A lysine and a glutamate side by side on a strand, a small hydrophobic patch, and exposed backbone at the start of a helix: this site asks a binder to accommodate opposite charges, greasy side chains and hydrogen-bonding groups all at once. It belongs to a transcription regulator PadR N-terminal domain-containing protein, and the binder is a 113-residue nanobody.

Target sequence: MKGTHLGEFEELVLLTIASLVNNAYSVAICDELSKHAERTVKLGVVHAVLNRLEEKGLAKSELGEATATRGGKRKRFYVPTGAGKASLVRAKEIRDQLWQKIPNLTLKQI

Starting nanobody: DVQLQASGGGSVQAGGSLRLSCVASQNLSIFYFLGWYRQVPGSQRERVALIVGYNPQYAGSVEGRFTISRDNAKNSIYLQMNNLKPEDSAVYYCRADNDYDYWGQGTQVTVSS

Predicted complex (target, then binder):
Amino acid sequence: MKGTHLGEFEELVLLTIASLVNNAYSVAICDELSKHAERTVKLGVVHAVLNRLEEKGLAKSELGEATATRGGKRKRFYVPTGAGKASLVRAKEIRDQLWQKIPNLTLKQI
Amino acid sequence: DVQLQASGGGSVQAGGSLRLSCVASQNLSIFYFLGWYRQVPGSQRERVALIVGYNPQYAGSVEGRFTISRDNAKNSIYLQMNNLKPEDSAVYYCRADNDYDYWGQGTQVTVSS
Repeated sequence: MKGTHLGEFEELVLLTIASLVNNAYSVAICDELSKHAERTVKLGVVHAVLNRLEEKGLAKSELGEATATRGGKRKRFYVPTGAGKASLVRAKEIRDQLWQKIPNLTLKQI
Repeated sequence: DVQLQASGGGSVQAGGSLRLSCVASQNLSIFYFLGWYRQVPGSQRERVALIVGYNPQYAGSVEGRFTISRDNAKNSIYLQMNNLKPEDSAVYYCRADNDYDYWGQGTQVTVSS
């Protein structure tokens, strides 16, 4: 209900940040999402979502140092905050509770 | 409240080594980012090293000479400084952050030619 609500794509980005463990920067996040999504994920969309996650206090970032492997460009690294982790766990718990209520026969007919 | 205590500074000749330590009053797991900064009088504080989890990053001026590390069991962050140069002379500060920024009190490093 409040501005801290985690949208569907925001949840996917935040999960991807968590899955990339200490190496979550915008290009890596975009590449990881593109592997798992059925559609092209644009870098600009990822940047907008990352900004919103930081505004909501669900992620935090720090600018890294230049490295030779990236031609001297700096990566901005993201981590989920405590609130971000809690939001992911809560979202999963709600989804798991609803899945457990689906009769097996219903899913077999799909 | 979180406290960071920096130590290990001192005087050393050029080419020498020092190891800085920073002890946190809380588990390091409560912090998002960990780093070491330095400042000479009259200048802005500059970052020399950053840890993102276990992924260290270094300023170009210290890369290959300095190593940042962490010891979770001792709630400590280290900066191993090798092949020191006079331009490395500064007050060194550790930093840790979460929703708030925490800074150590600083430790003086003086490198003589």

Every structure and binding outcome here is computed, and none is measured. Residues are numbered sequentially along each chain, not by an antibody scheme. Each mutant is built on and compared with the best design so far, called the template.

## Mutant 1: Y58H

The binder bearing Y58H is predicted to engage the target more tightly than the starting design does. With tyrosine at this CDR2 position, the nanobody has no reliable placement on the target. With histidine it finds one, although His58 only grazes the target's Glu65 and Ala66, too little contact to explain the gain. Y58H enters the template.

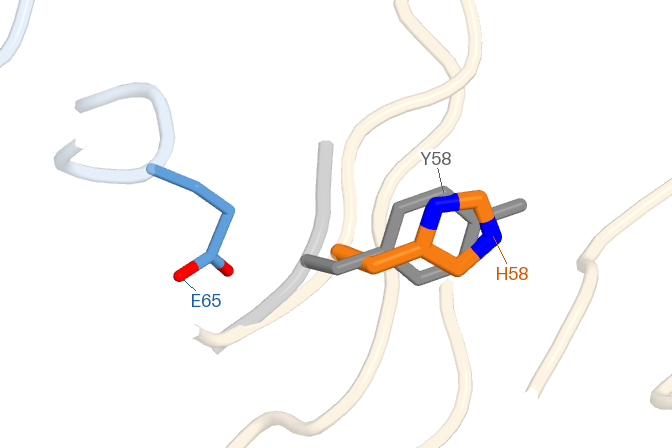
Y58H, with the old side chain in gray, the new one in orange and the target's Glu65 in blue. Each close-up shows one of several predicted models, with close polar atoms joined by dashes; a bond that most other predictions lack is treated as absent in the text.

## Mutant 2: L50R

Where L50R is made, predicted affinity drops sharply. Leu50, in CDR2, rests against the target's Glu62. Arginine looks like a natural partner for that acid, yet the mutant has no convincing binding mode. Its long, charged side chain may not fit the space leucine occupies. Leu50 stays.

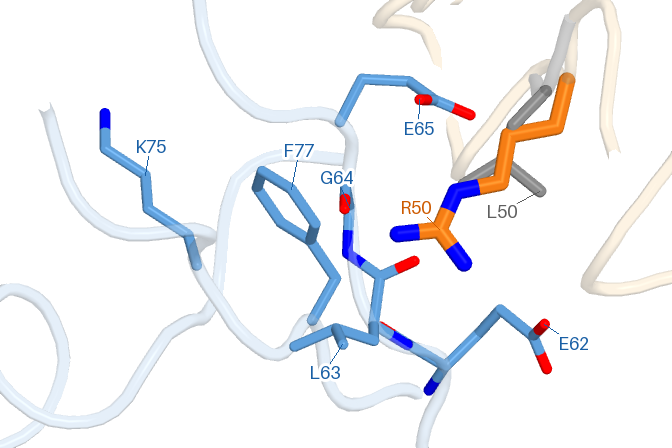
L50R overlaid on the template's pose, near target residues Glu62, Leu63, Glu65, Lys75 and Phe77.

## Mutant 3: Q57S+H58Y+D97A

With Q57S+H58Y+D97A, the modelled association deteriorates badly, and the nanobody can no longer be placed with confidence. In the template, CDR2's Gln57 hydrogen bonds to the backbone of target Glu65 and lies against Glu65 and Phe77. CDR3's Asp97 forms a salt bridge with target Lys60, while sitting near the like-charged Glu62. The mutant shortens both side chains and undoes the helpful histidine, so no single mutation can be blamed. None is kept.

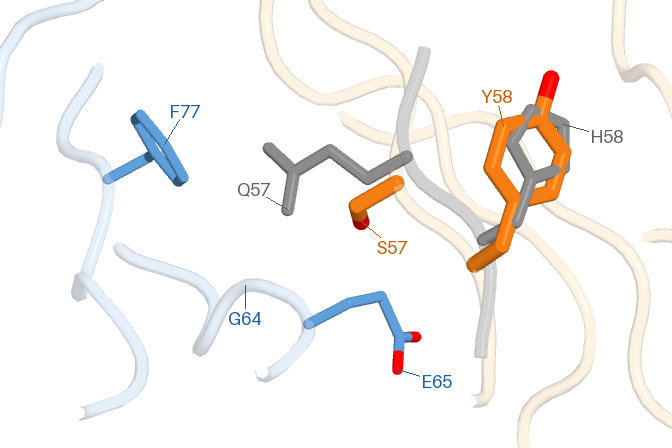
Q57S and H58Y overlaid on the template's pose, beside target Gly64, Glu65 and Phe77.

## Mutant 4: Y32H

When Y32H is introduced into the template, predicted binding improves. Tyr32, in CDR1, touches the target's Lys60, Val79 and Thr81 and hydrogen bonds to the Gly82 backbone. The smaller histidine keeps only Val79, but the binder's Asp99 takes over the Thr81 and Gly82 contacts. Binder Phe33 trades target Lys60 for Phe77, while binder Asn55 and Gln57 give up contacts. Perhaps the smaller ring lets CDR3 settle against the helix. Y32H is carried forward.

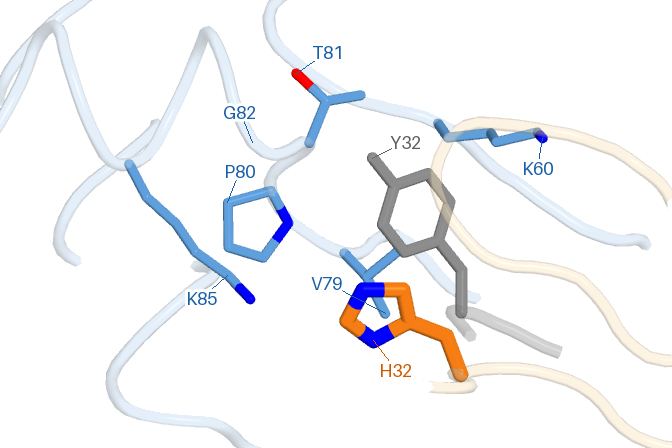
Y32H among target residues Lys60, Val79, Thr81, Gly82 and Lys85.

## Mutant 5: G53Y

The sequence containing G53Y is predicted to bind more tightly. Gly53, in CDR2, hardly reaches the target's Asn22, whereas tyrosine lies against Val21, Asn22 and Val79, plausibly covering surface that glycine leaves bare. Binder His32 also gains packing and a hydrogen bond with target Lys85, and binder Asn55 meets target Asn22. G53Y joins the template.

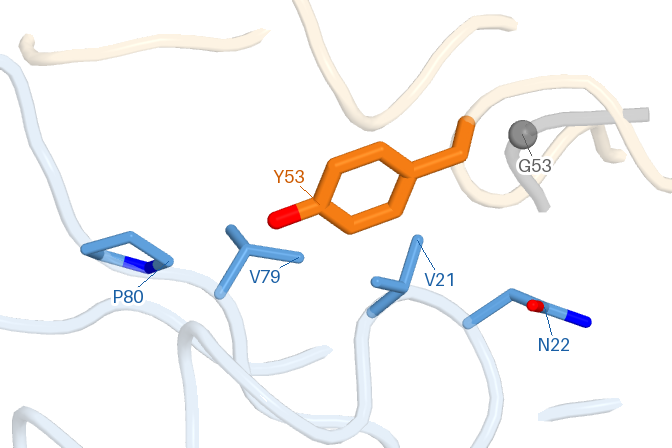
G53Y with the target's Val21, Asn22, Val79 and Pro80.

## Mutant 6: L50I

For L50I, predicted affinity is greatly diminished. Isoleucine touches the target's Glu62 just as leucine does, but packing is lost elsewhere, between binder His32 and target Lys85 and between binder Phe33 and target Phe77. Branching closer to the backbone may nudge the whole nanobody out of position, a reminder that isomers are not interchangeable. The template keeps leucine.

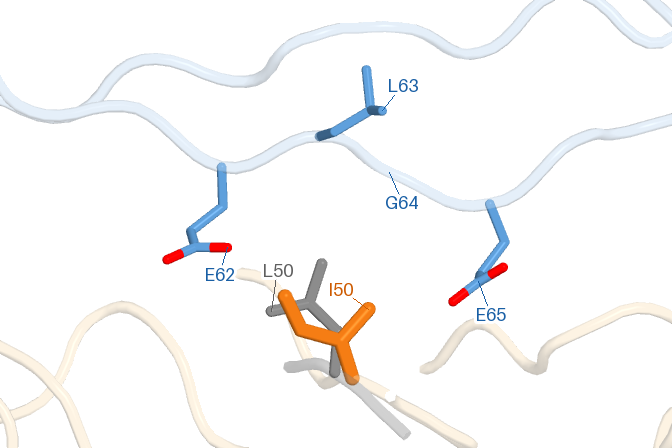
L50I beside target Glu62, Leu63, Gly64 and Glu65.

## Mutant 7: D97S+N98D+Y100F

The binder bearing D97S+N98D+Y100F, all in CDR3, is expected to grip the target more tightly than the template does. Ser97 replaces the salt bridge to target Lys60 with a hydrogen bond and removes a negative charge from beside target Glu62. Asp98 retains a backbone hydrogen bond to Lys60 and adds a bond to the target's Gly82 backbone. Position 100 only brushes Lys60 with either ring.

Binder Asp99 now also bonds to the backbone of target Ala83, and the backbone of binder Ile30 to target Lys85. Acidic side chains generally suit the free amide groups at the start of a helix, which may help here, but the credit cannot be divided. All three mutations are kept.

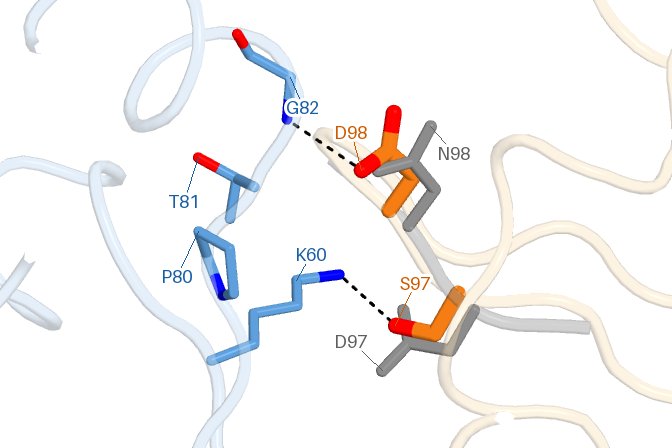
N98D and D97S with target Lys60, Pro80, Thr81 and Gly82.

## Mutant 8: L50R

Where L50R is made in this updated template, computed affinity plunges. Leucine's contact with target Glu62 again gives way to a complex with no dependable pose. The improvements in the loops evidently do not make arginine tolerable, and the template is unchanged.

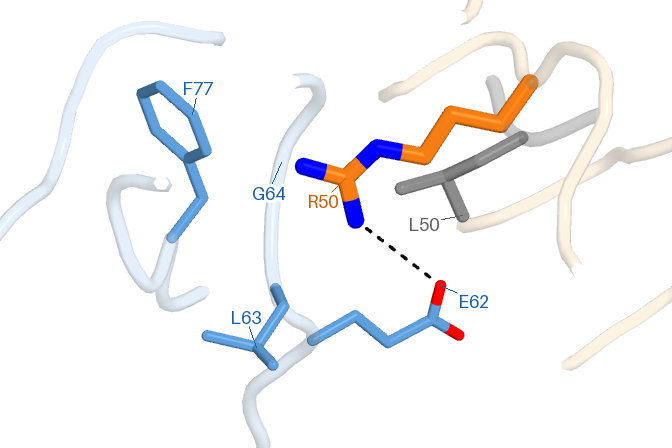
L50R near the target's Glu62, Leu63, Gly64 and Phe77.

## Mutant 9: L50I+S97D+F100Q

With L50I+S97D+F100Q, the predicted association weakens severely. Ile50 still meets target Glu62, and Gln100 merely skims target Lys60. Asp97 regains its salt bridge to Lys60, along with its unfavorable closeness to Glu62. Binder Ile30 and Asp98 lose their hydrogen bonds to the target helix. Since L50I is very costly alone, this says little about the other two mutations. All are discarded.

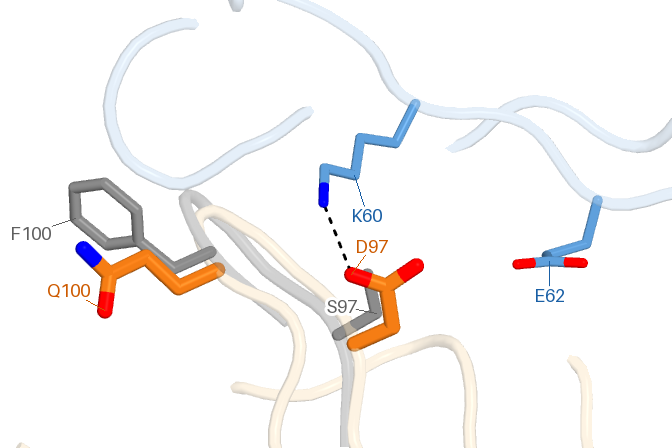
S97D and F100Q with target Lys60 and Glu62.

## Mutant 10: F33N+R95N+D99E

When F33N+R95N+D99E is introduced, predicted binding declines steeply and no trustworthy pose remains. In the template, CDR1's Phe33 spans the target's Lys60, Ser61, Glu62, Phe77 and Val79. In CDR3, Arg95 forms a salt bridge with target Glu62, and Asp99 bonds to the backbone of target Gly82 and Ala83. Losing the ring, losing the positive charge or lengthening the acid could each do harm. The template stands.

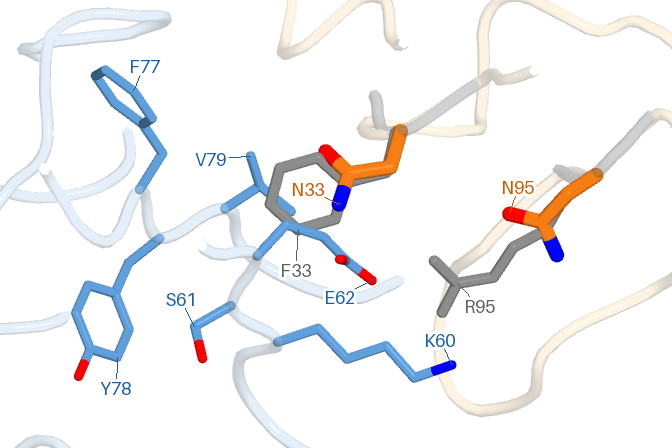
F33N and R95N overlaid on the template's pose, with target Lys60, Ser61, Glu62, Phe77 and Val79.

## Mutant 11: S97A

The sequence containing S97A is predicted to bind about as tightly as the template. Serine's hydrogen bond to target Lys60 becomes a simple packing contact, so that bond appears dispensable. Being small and uncharged near target Glu62 may be enough here. With no clear gain, Ser97 remains.

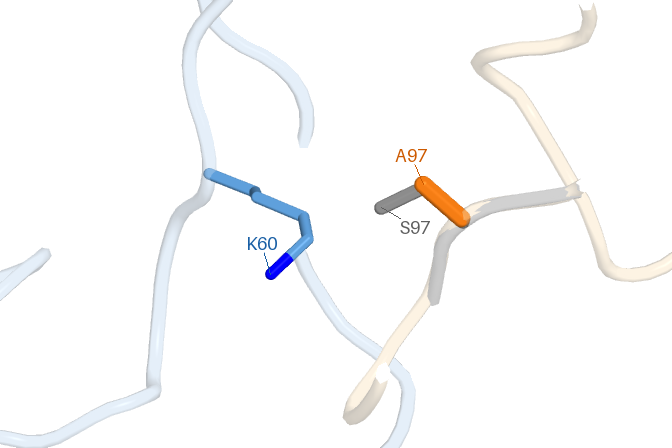
S97A next to the target's Lys60.

## Mutant 12: Y53F

For Y53F, computed affinity falls far below the template's. Only a hydroxyl is removed, and phenylalanine still covers the target's Val21, Asn22 and Val79. Yet binder Ile30 and His32 let go of target Lys85, and binder Arg95 comes close to the like-charged target Lys60. The hydroxyl may help set the nanobody's orientation, though the local contacts do not show how. Tyr53 is retained.

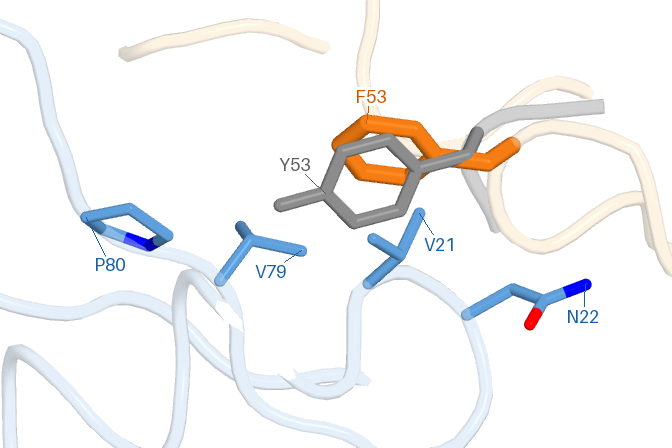
Y53F among target Val21, Asn22, Val79 and Pro80.

## Mutant 13: F100L

The binder bearing F100L is modelled to engage the target about as tightly as the template does. Phenylalanine and leucine both make only glancing contact with target Lys60, suggesting that this CDR3 position does not need a ring. The template keeps Phe100.

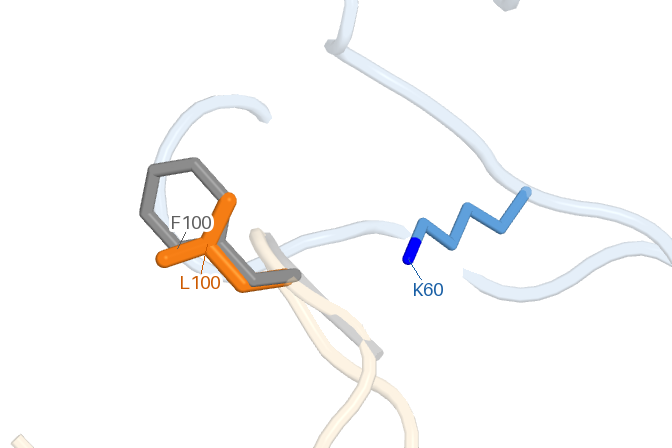
F100L and the target's Lys60.

## Mutant 14: Y53G

Where Y53G is made, predicted affinity drops. Returning to glycine gives up the target's Val21 and Val79 and leaves a faint touch on Asn22, while binder Ile30 and His32 again lose target Lys85. The penalty is milder than with phenylalanine, so ring packing alone seems unable to explain tyrosine's advantage. The reversion is not adopted.

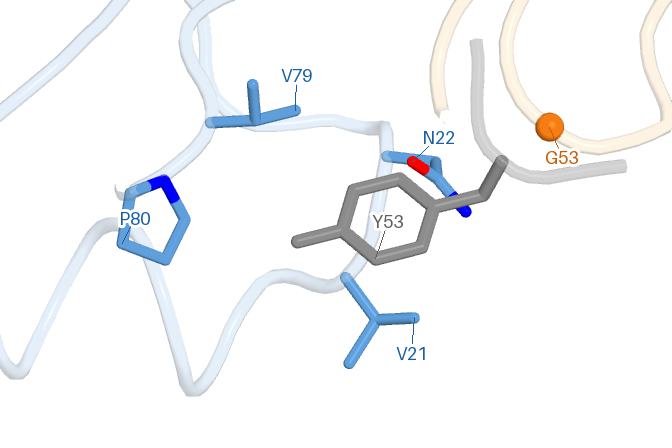
Y53G beside target Val21, Asn22, Val79 and Pro80.

## Mutant 15: F33M+Q57E+D98S

With F33M+Q57E+D98S, the modelled association deteriorates sharply, leaving the nanobody's placement uncertain. Flexible methionine replaces the ring that lies across the target's strands. Glutamate puts a negative charge where Gln57 meets the acidic target Glu65, and serine replaces the aspartate that bonds to target Gly82. Each is a plausible cause, but none is isolated, and the template stays as it is.

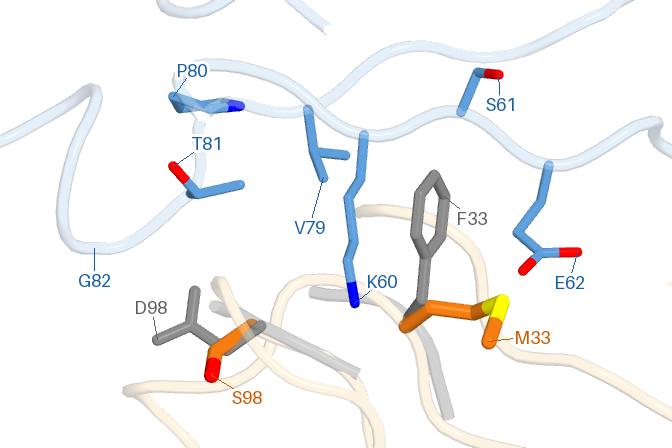
F33M and D98S overlaid on the template's pose, with target Lys60, Glu62, Val79 and Gly82.

## Mutant 16: Y53D

When Y53D is introduced, predicted binding declines greatly. Aspartate still touches the target's Val21 and Asn22, and even hydrogen bonds to the Asn22 backbone, but it no longer reaches Val79. Binder Ile30 and Asp98 lose their bonds to the target helix. A short, charged side chain may suit this partly hydrophobic spot poorly, despite the new bond. Tyrosine stays.

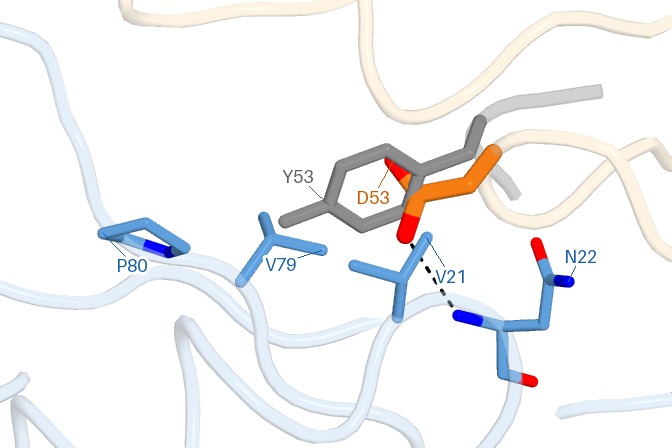
Y53D with target Val21, Asn22, Val79 and Pro80.

## What this target wants

The best design overall is mutant 7, which carries Y32H+G53Y+Y58H+D97S+N98D+Y100F relative to the start. It has a confidently modelled interface and is predicted to bind far better than the starting nanobody.

Final sequence: DVQLQASGGGSVQAGGSLRLSCVASQNLSIFHFLGWYRQVPGSQRERVALIVYYNPQHAGSVEGRFTISRDNAKNSIYLQMNNLKPEDSAVYYCRASDDFDYWGQGTQVTVSS

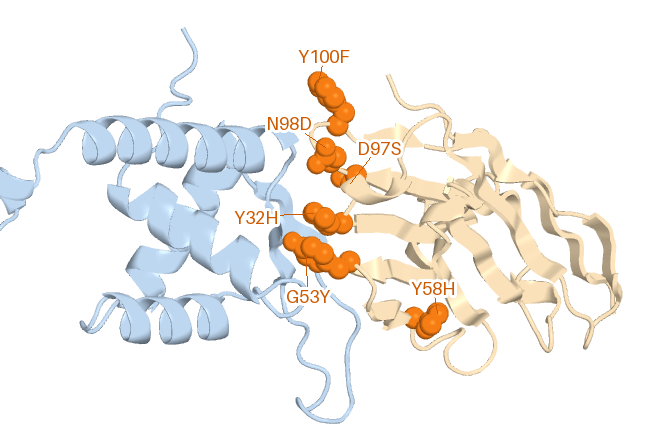
The final complex, with the target in pale blue, the binder in pale orange and side chains that differ from the start as orange spheres.

The predictions favor a binder with an aromatic ring, Phe33, across the target's strands, and complementary charges around it. Binder Arg47, from the framework, pairs with target Glu62 and Glu65, binder Arg95 with Glu62, and binder Asp101 with target Lys60. The binder's neutral Gln57 bonds to the Glu65 backbone, and its Asp98 and Asp99 meet backbone groups at the start of the target helix. These roles rest on modelled contacts and, at most, combined mutations.

Single mutations give firmer support to four binder residues: leucine at 50 against target Glu62, tyrosine at 53 over target Val21, Asn22 and Val79, histidine at 32 by target Val79 and Lys85, and histidine at 58, for reasons that remain unclear. There is more freedom at 97, where serine or alanine serves, and at 100, which takes phenylalanine or leucine.

The predictions argue against arginine or isoleucine at 50, and against phenylalanine, aspartate or glycine at 53. At these two positions, even a conservative swap that keeps the local contacts can cost others across the interface.